# Antibody Fv substitutions against Ferruginibacter dihydroneopterin aldolase

Target, dihydroneopterin aldolase from Ferruginibacter: MLTIHLHNLIFHSFHGMFKEERILGNNFEVNVDVSFPAHEPITKLSQSIDYVALYAIIKEVMDEPTQLLETVVQELERRFHLFDEKIVSIAISIKKLNPPIANFQGTVGISYAKTF

Starting Fv, numbered sequentially along each chain: VH: EVQLVQSGAEVKKPGSSVKVSCKASGYTFDDPWVSWVRQAPGQGLEWMGEIDSDTGRIYYAQKFQGRVTITADESTSTAYMELSSLRSEDTAVYYCAREDSRTLALAYWGQGTLVTVSS VL: NFMLTQPHSVSESPGKTVTISCTRSSGSIGFSPVQWYQQRPGSAPTTVIYRNDKRPSGVPDRFSGSIDSSSNSASLTISGLKTEDEADYYCQSVDVLTIYDVFGGGTKLTVL

Folding the sequences together gives this model.
């Protein structure tokens, strides 16, 4: 089992329930693990998962303003599954780095994991 | 596809109130989160306020503060705008419009409700 | 609070290009994305540009939007003008301090 890591990805995105969040945006940190079986020695990209393409998918989803982060992770899962059938499990986390909560210092976020 | 259907035209006397309804239907989208925009004859668009029933936030334009009440009934997917102390200059077409959260645009508009205030 | 100022009217011939300006009175035009609406007589407005420069599905690519920080304005540009483009056009953005929608005064486009 091999796992590709796309970690510490920073996006300025417009996800959120509040209108000011959809106008001003927030900074989000995305971490993704994608796992696939390695039954044979890997010598070609076709035997692996193209992480440049995975990043492009993440960027497209993060560029689409969405009210709930739960919806964002579900869309990422859907797109990763369609992208490459070798993927057997995923783990995704998204954190809102500056949540608009009075007197709040820290992050809020969601994590999601699925095995196919 | 989202459809916004508004209540019919009204004729009102000065000093009275009007309540316009806006029902969302069609595609499985039931959120009655709407903006209210009016247009006097031959004039431009004027934002009156909006309600976000998911967060409980209601916003009123300062010009209408104290005369306008915006409410929503999520069980019927219907929003309401009530304007009180009507004057002849309140004669206008009143629109409800729903924001597409992805675009920030008022992407879905009702057909408009003509309110005539005759002195 | 800010105002969005548009010219009252513009006119141009079929096949030509027209640009409609939308100037913000205070604060940067870049603080909040600008939308553009088309309204034909007797009809509700429809969106032609959102988030400064993006087109909804079904809007022809001859409609384009831009912002210019030096003039503190947004622009709607319509190339290859058709008689069906004759309408009123409104810019709109949100005041991020109050969350109020602000509309421009509207521009009547005449296609001669």
């Amino acid at each position: 089992m091999l796992t590709i890591h796309l970690h510490n990805l920073i996006f300025h995105s417009f996800h959120g329930m509040f209108k000011e969040e959809r106008i001003l945006g927030n900074n989000f940190e995305v971490n993704v693990d994608v796992s696939f079986p390695a039954h044979e020695p890997i010598t070609k990209l076709s035997q692996s998962i193209d992480y440049v393409a995975l990043y492009a998918i993440i960027k497209e989803v993060m560029d689409e303003p969405t009210q709930l982060l739960e919806t964002v992770v579900q869309e990422l899962e859907r797109r990763f599954h369609l992208f490459d059938e070798k993927i057997v499990s995923i783990a995704i986390s998204i954190k809102k780095l500056n949540p608009p909560i009075a007197n709040f210092q820290g992050t809020v976020g969601i994590s999601y994991a699925k095995t196919f | 596809e989202v459809q916004l259907v508004q209540s019919g035209a009204e004729v009102k006397k000065p000093g009275s109130s009007v309540k316009v309804s806006c029902k969302a239907s069609g595609y499985t989208f039931d959120d009655p989160w709407v903006s209210w925009v009016r247009q006097a004859p031959g004039q431009g668009l004027e934002w009156m306020g909006e309600i976000d029933s998911d967060t409980g936030r209601i916003y009123y334009a300062q010009k209408f503060q104290g005369r306008v009440t915006i409410t929503a009934d999520e069980s019927t997917s219907t929003a309401y705008m009530e304007l009180s102390s009507l004057r002849s200059e309140d004669t206008a077409v009143y629109y409800c419009a729903r924001e597409d959260s992805r675009t920030l645009a008022l992407a879905y508009w009702g057909q408009g409700t003509l309110v005539t205030v005759s002195s | 609070n800010f105002m969005l100022t548009q010219p009252h009217s513009v006119s141009e011939s079929p096949g030509k290009t027209v640009t409609i300006s939308c100037t913000r009175s205070s604060g940067s035009i870049g603080f909040s994305p600008v939308q553009w609406y088309q309204q034909r007589p007797g009809s509700a407005p429809t969106t032609v540009i959102y988030r400064n420069d993006k087109r909804p599905s079904g809007v022809p690519d001859r409609f384009s939007g831009s912002i210019d920080s030096s003039s503190n304005s947004a622009s709607l540009t319509i190339s290859g003008l058709k008689t069906e483009d004759e309408a009123d056009y409104y810019c709109q953005s949100v005041d991020v301090l109050t969350i109020y929608d602000v509309f421009g005064g509207g521009t009547k486009l005449t296609v001669l």

All structures, and all gains, losses and neutral effects, were computed rather than measured.

## Light-chain Val96Ile

This CDR-L3 substitution was predicted to be tolerated, and the starting design remained the reference. Valine lay against target Ile23 and Leu24, whereas isoleucine met only Leu24; the extra methylene brought no evident benefit.

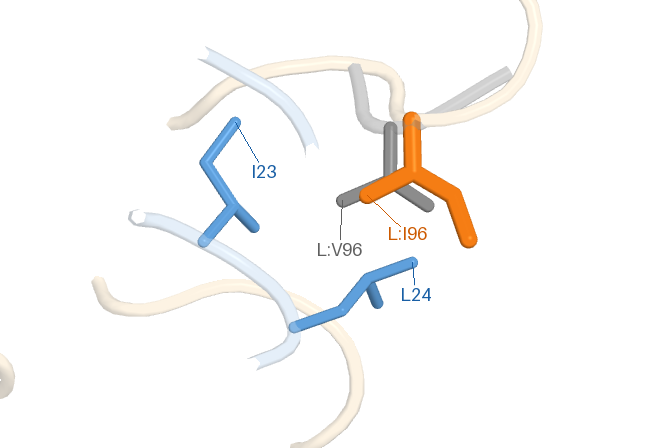
Light-chain Val96Ile beside target Ile23 and Leu24, with the old side chain gray, the new one orange and the target blue. Each close-up shows one of several predicted models, with close polar atoms joined by dashes; the text counts only contacts that most of the models share.

## Heavy-chain Arg57Leu + Leu104Asp

The pair was predicted to impair binding and was dropped. In CDR-H2, Arg57 had touched target Phe18 and formed a salt bridge with Glu20; in CDR-H3, Leu104 had covered target Arg22 and Ile23. The variant could not be placed reliably, so blaming the lost salt bridge or hydrophobic cover remained conjecture.

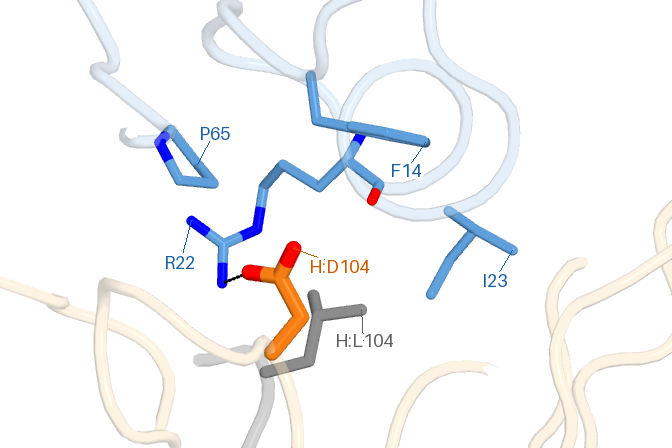
Heavy-chain Leu104Asp with target Phe14, Arg22, Ile23 and Pro65.

## Heavy-chain Trp33Asp + Glu99Trp + light-chain Ile99Gln

These three substitutions were predicted to be damaging, and the reference stood. Heavy-chain Glu99 had paired with target Lys19 and Arg22, heavy-chain Trp33 had grazed Arg22, and light-chain Ile99 had rested against Lys19 and Glu20. The new binding geometry was uncertain, although removing an acid between two positive charges was a plausible cost.

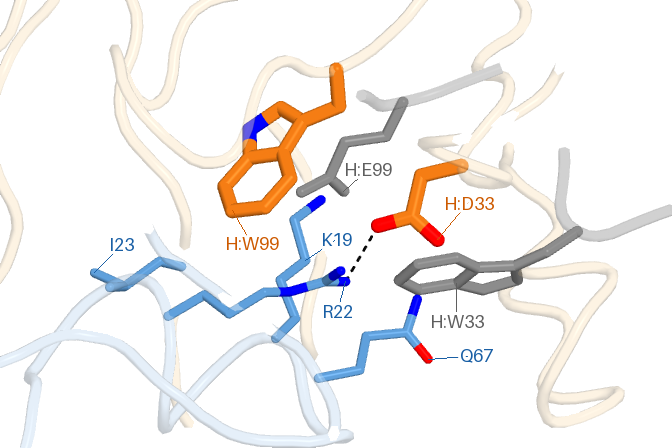
Heavy-chain Trp33Asp + Glu99Trp with target Lys19, Arg22, Ile23 and Gln67.

## Light-chain Pro33Phe

Phenylalanine at this CDR-L1 position was predicted to improve binding, and the variant became the reference. Proline had only brushed target Ile23, while the larger ring reached Phe14, probably burying more nonpolar surface.

Other contacts shifted too. Light-chain Arg51 exchanged a hydrogen bond to the target Arg22 backbone for a salt bridge with Glu64. Heavy-chain Leu104 traded target Ile23 for Pro65, heavy-chain Tyr59 hydrogen-bonded to target Glu20, and heavy-chain Arg102 stopped packing against Glu64.

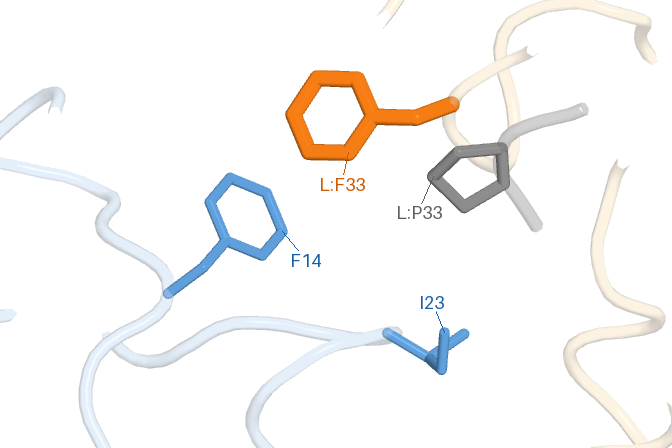
Light-chain Pro33Phe with target Phe14 and Ile23.

## Light-chain Asp101Glu

Lengthening this CDR-L3 acid was predicted to be neutral, leaving the reference unchanged. Both carboxylates formed a salt bridge with target Lys19, suggesting that the flexible lysine accommodated either length.

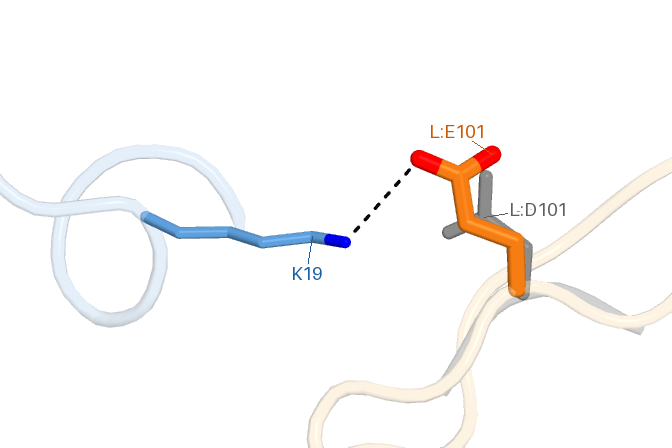
Light-chain Asp101Glu with target Lys19.

## Light-chain Ile99Ala

Alanine here in CDR-L3 was predicted to impair binding and was not kept. It preserved the backbone hydrogen bond and packing with target Lys19 but no longer reached Glu20 or Ile23. Light-chain Val96 picked up target Ile23, apparently without compensating for the missing bulk.

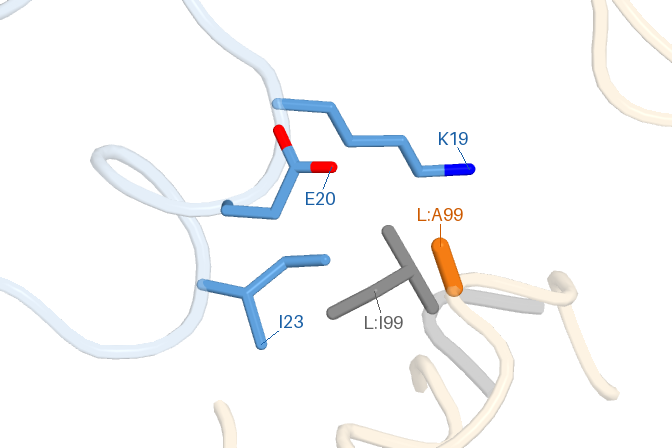
Light-chain Ile99Ala with target Lys19, Glu20 and Ile23.

## Light-chain Phe31Glu + Ile99Leu + Asp101Glu

Predicted to be advantageous, this combination became the reference. Light-chain Leu99 reproduced isoleucine's contacts with target Lys19, Glu20 and Ile23, and light-chain Glu101 kept the Lys19 salt bridge. Position 31 in CDR-L1 had no lasting target contact before or after. The contacts therefore did not explain the gain, and only Asp101Glu had been tested alone, with little effect.

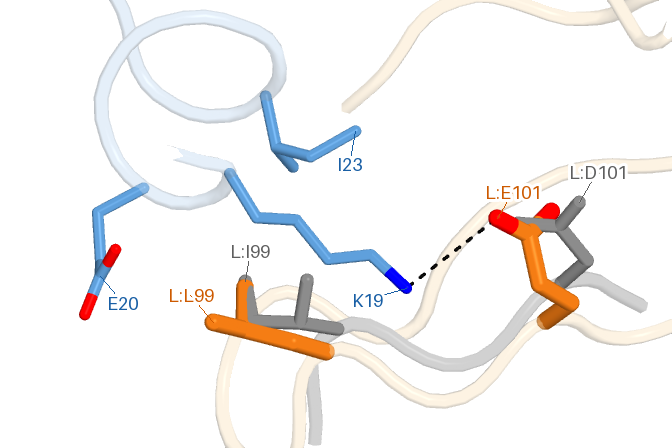
Light-chain Ile99Leu + Asp101Glu with target Lys19, Glu20 and Ile23.

## Heavy-chain Glu99Gln + Arg102Lys + light-chain Glu101Gln

This variant was predicted to be damaging and was set aside. Replacing acids with amides removed the salt bridges from heavy-chain position 99 to target Arg22 and from light-chain position 101 to Lys19. Heavy-chain Trp33 also lost Arg22. These losses apparently outweighed new salt bridges from heavy-chain Lys102 to target Glu64 and from heavy-chain Asp31 to Arg22.

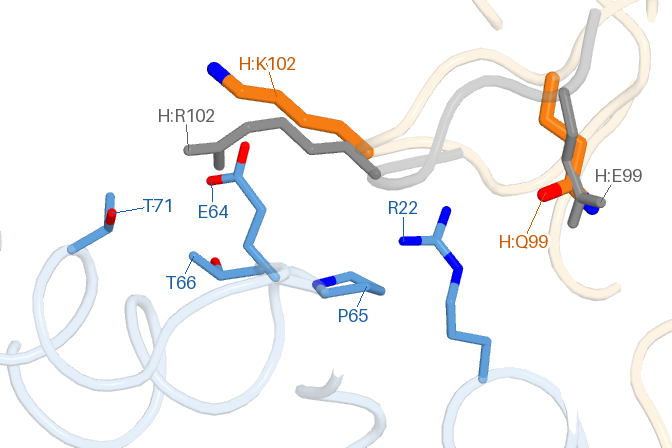
Heavy-chain Glu99Gln + Arg102Lys with target Arg22, Glu64 and Pro65.

## Light-chain Arg51His + Leu99Met

Together, these were predicted to impair binding, and neither was retained. In CDR-L2, histidine still touched target Pro65 but lacked arginine's salt bridge to Glu64 and hydrogen bond to the Asp63 backbone. Methionine kept leucine's contacts and added target Leu24. The shorter, largely uncharged histidine seemed the likelier cause, though it was not tested alone.

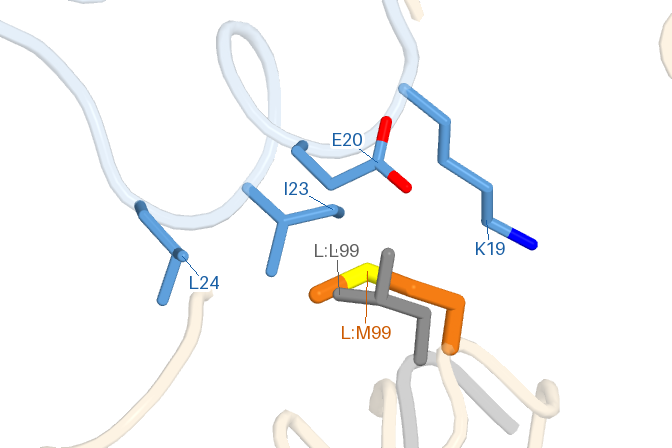
Light-chain Leu99Met with target Lys19, Glu20, Ile23 and Leu24.

## Heavy-chain Pro32Leu + Arg57Glu

The two substitutions were predicted to improve binding and entered the reference. Heavy-chain position 57 stayed against target Phe18 but exchanged its Glu20 salt bridge for a hydrogen bond to the Lys19 backbone. Nearby, heavy-chain Asp54 and Thr55 gained contact with target Met17, suggesting a closer CDR-H2 fit. Position 32 in CDR-H1 lost a glancing contact with target Gln67, and removing its proline may have contributed indirectly.

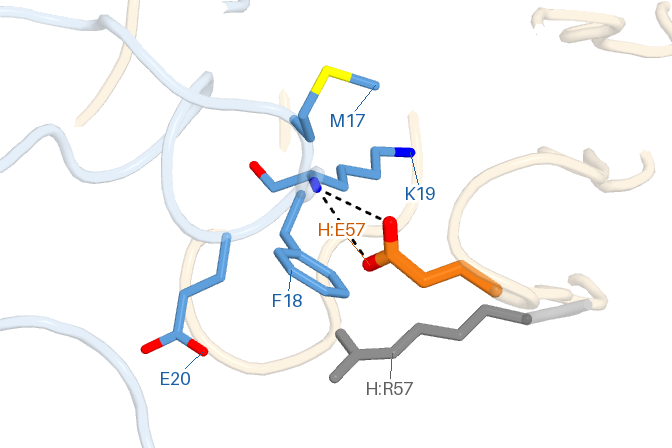
Heavy-chain Arg57Glu with target Met17, Phe18, Lys19 and Glu20.

## Heavy-chain Leu104Gly + light-chain Leu99Ile + Glu101Asn

This set was predicted to be severely damaging and was discarded. Glycine gave up leucine's packing against target Arg22 and Pro65, while neutral asparagine could not form the Lys19 salt bridge. Hydrogen bonds to Lys19 from light-chain position 99 and heavy-chain Glu57 also disappeared, as did the salt bridge between light-chain Arg51 and target Glu64. Weakening several anchors at once probably explained the large drop.

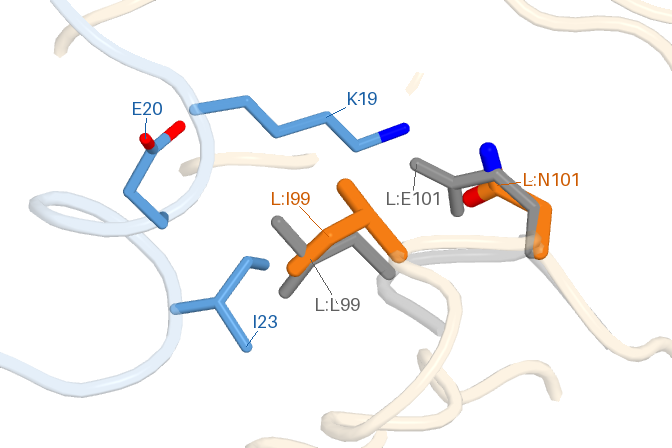
Light-chain Leu99Ile + Glu101Asn with target Lys19, Glu20 and Ile23.

## Heavy-chain Trp33Gly + Tyr59Glu + Leu104Tyr

The reference also survived this variant, which was predicted to impair binding greatly. Heavy-chain Trp33 and Tyr59 had lain against target Arg22 and Lys19, respectively; neither replacement held a contact. Heavy-chain Thr55 also lost target Met17, and heavy-chain Glu57 lost Phe18 and Lys19. Tyrosine at 104 kept leucine's contacts and hydrogen-bonded to the target Phe14 backbone, apparently too little to offset the lost aromatic support.

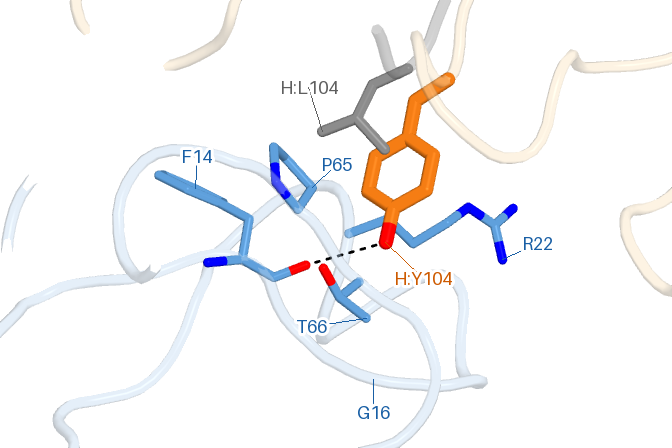
Heavy-chain Leu104Tyr with target Phe14, Arg22 and Pro65.

## Heavy-chain Ser101Arg + Leu104Phe + light-chain Leu99Ile

The combination was predicted to be damaging and was not adopted. In CDR-H3, arginine added hydrogen bonds to target Gln67 and the Met17 backbone, and phenylalanine reached Phe14. However, light-chain Ile99 lost target Glu20, and light-chain Val96 lost Leu24. Heavy-chain Glu57 gave up target Phe18 and Lys19 and sat near the like-charged Glu20. The bulkier loop may have displaced its neighbours.

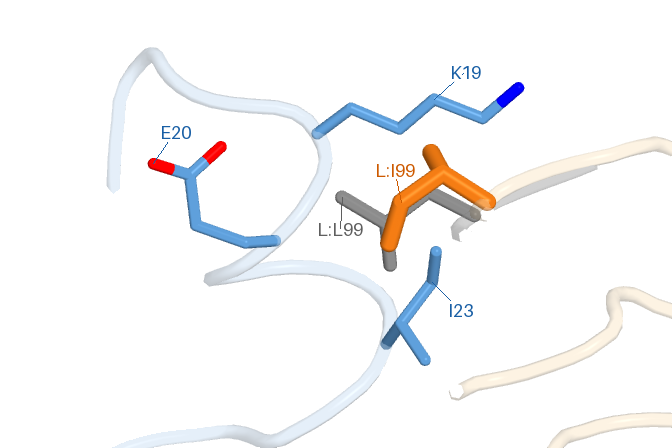
Light-chain Leu99Ile with target Lys19, Glu20 and Ile23.

## Heavy-chain Glu57Leu

Leucine at this CDR-H2 position was predicted to impair binding, so glutamate stayed. Contact with target Phe18 survived, but the nonpolar side chain could not hydrogen-bond to the Lys19 backbone, and light-chain Arg51 lost its salt bridge with target Glu64. This suggested that position 57 benefited from a polar tip as well as packing.

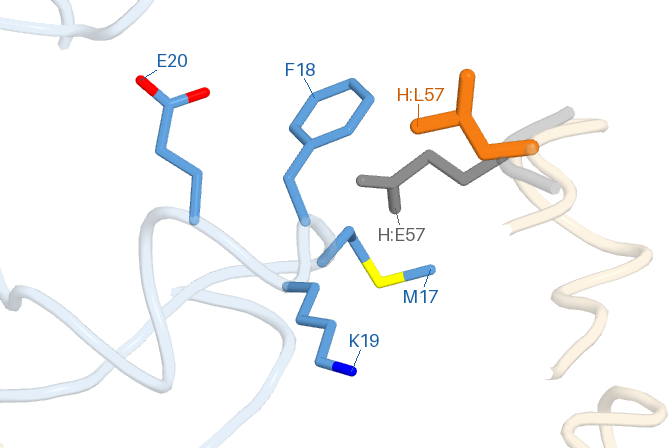
Heavy-chain Glu57Leu with target Met17, Phe18, Lys19 and Glu20.

## Heavy-chain Pro32Leu + Arg57Glu + light-chain Phe31Glu + Pro33Phe + Ile99Leu + Asp101Glu

The best design carried these six substitutions. It was predicted to bind far better than the starting Fv, with a confidently modelled interface.

Final sequence: VH: EVQLVQSGAEVKKPGSSVKVSCKASGYTFDDLWVSWVRQAPGQGLEWMGEIDSDTGEIYYAQKFQGRVTITADESTSTAYMELSSLRSEDTAVYYCAREDSRTLALAYWGQGTLVTVSS VL: NFMLTQPHSVSESPGKTVTISCTRSSGSIGESFVQWYQQRPGSAPTTVIYRNDKRPSGVPDRFSGSIDSSSNSASLTISGLKTEDEADYYCQSVDVLTLYEVFGGGTKLTVL

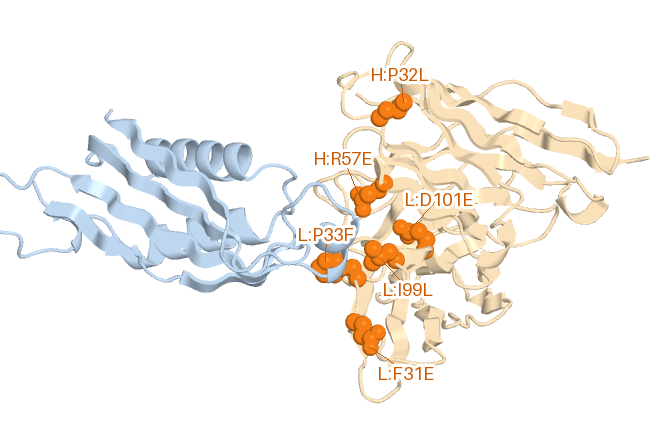
The final complex, with the target pale blue, the binder pale orange and the substituted side chains as orange spheres.

## What the predictions favored

The predictions favored complementary charges: acids at heavy-chain 50 and light-chain 101 for target Lys19, an acid at heavy-chain 99 for Arg22, and arginines at light-chain 51 and heavy-chain 102 for Glu64.

Around these, they favored aromatic rings at light-chain 33, heavy-chain 33 and heavy-chain 59, against target Phe14, Arg22 and Lys19, respectively. Leucine suited light-chain 99, across target Lys19, Glu20 and Ile23, and heavy-chain 104, against Arg22 and Pro65. At heavy-chain 57, glutamate combined packing with a bond to the target backbone.

Single substitutions argued against shrinking light-chain 99 or making heavy-chain 57 nonpolar. Combined variants argued, less directly, against neutralizing the salt bridges, stripping the aromatic rings or crowding CDR-H3, even when new contacts appeared in return.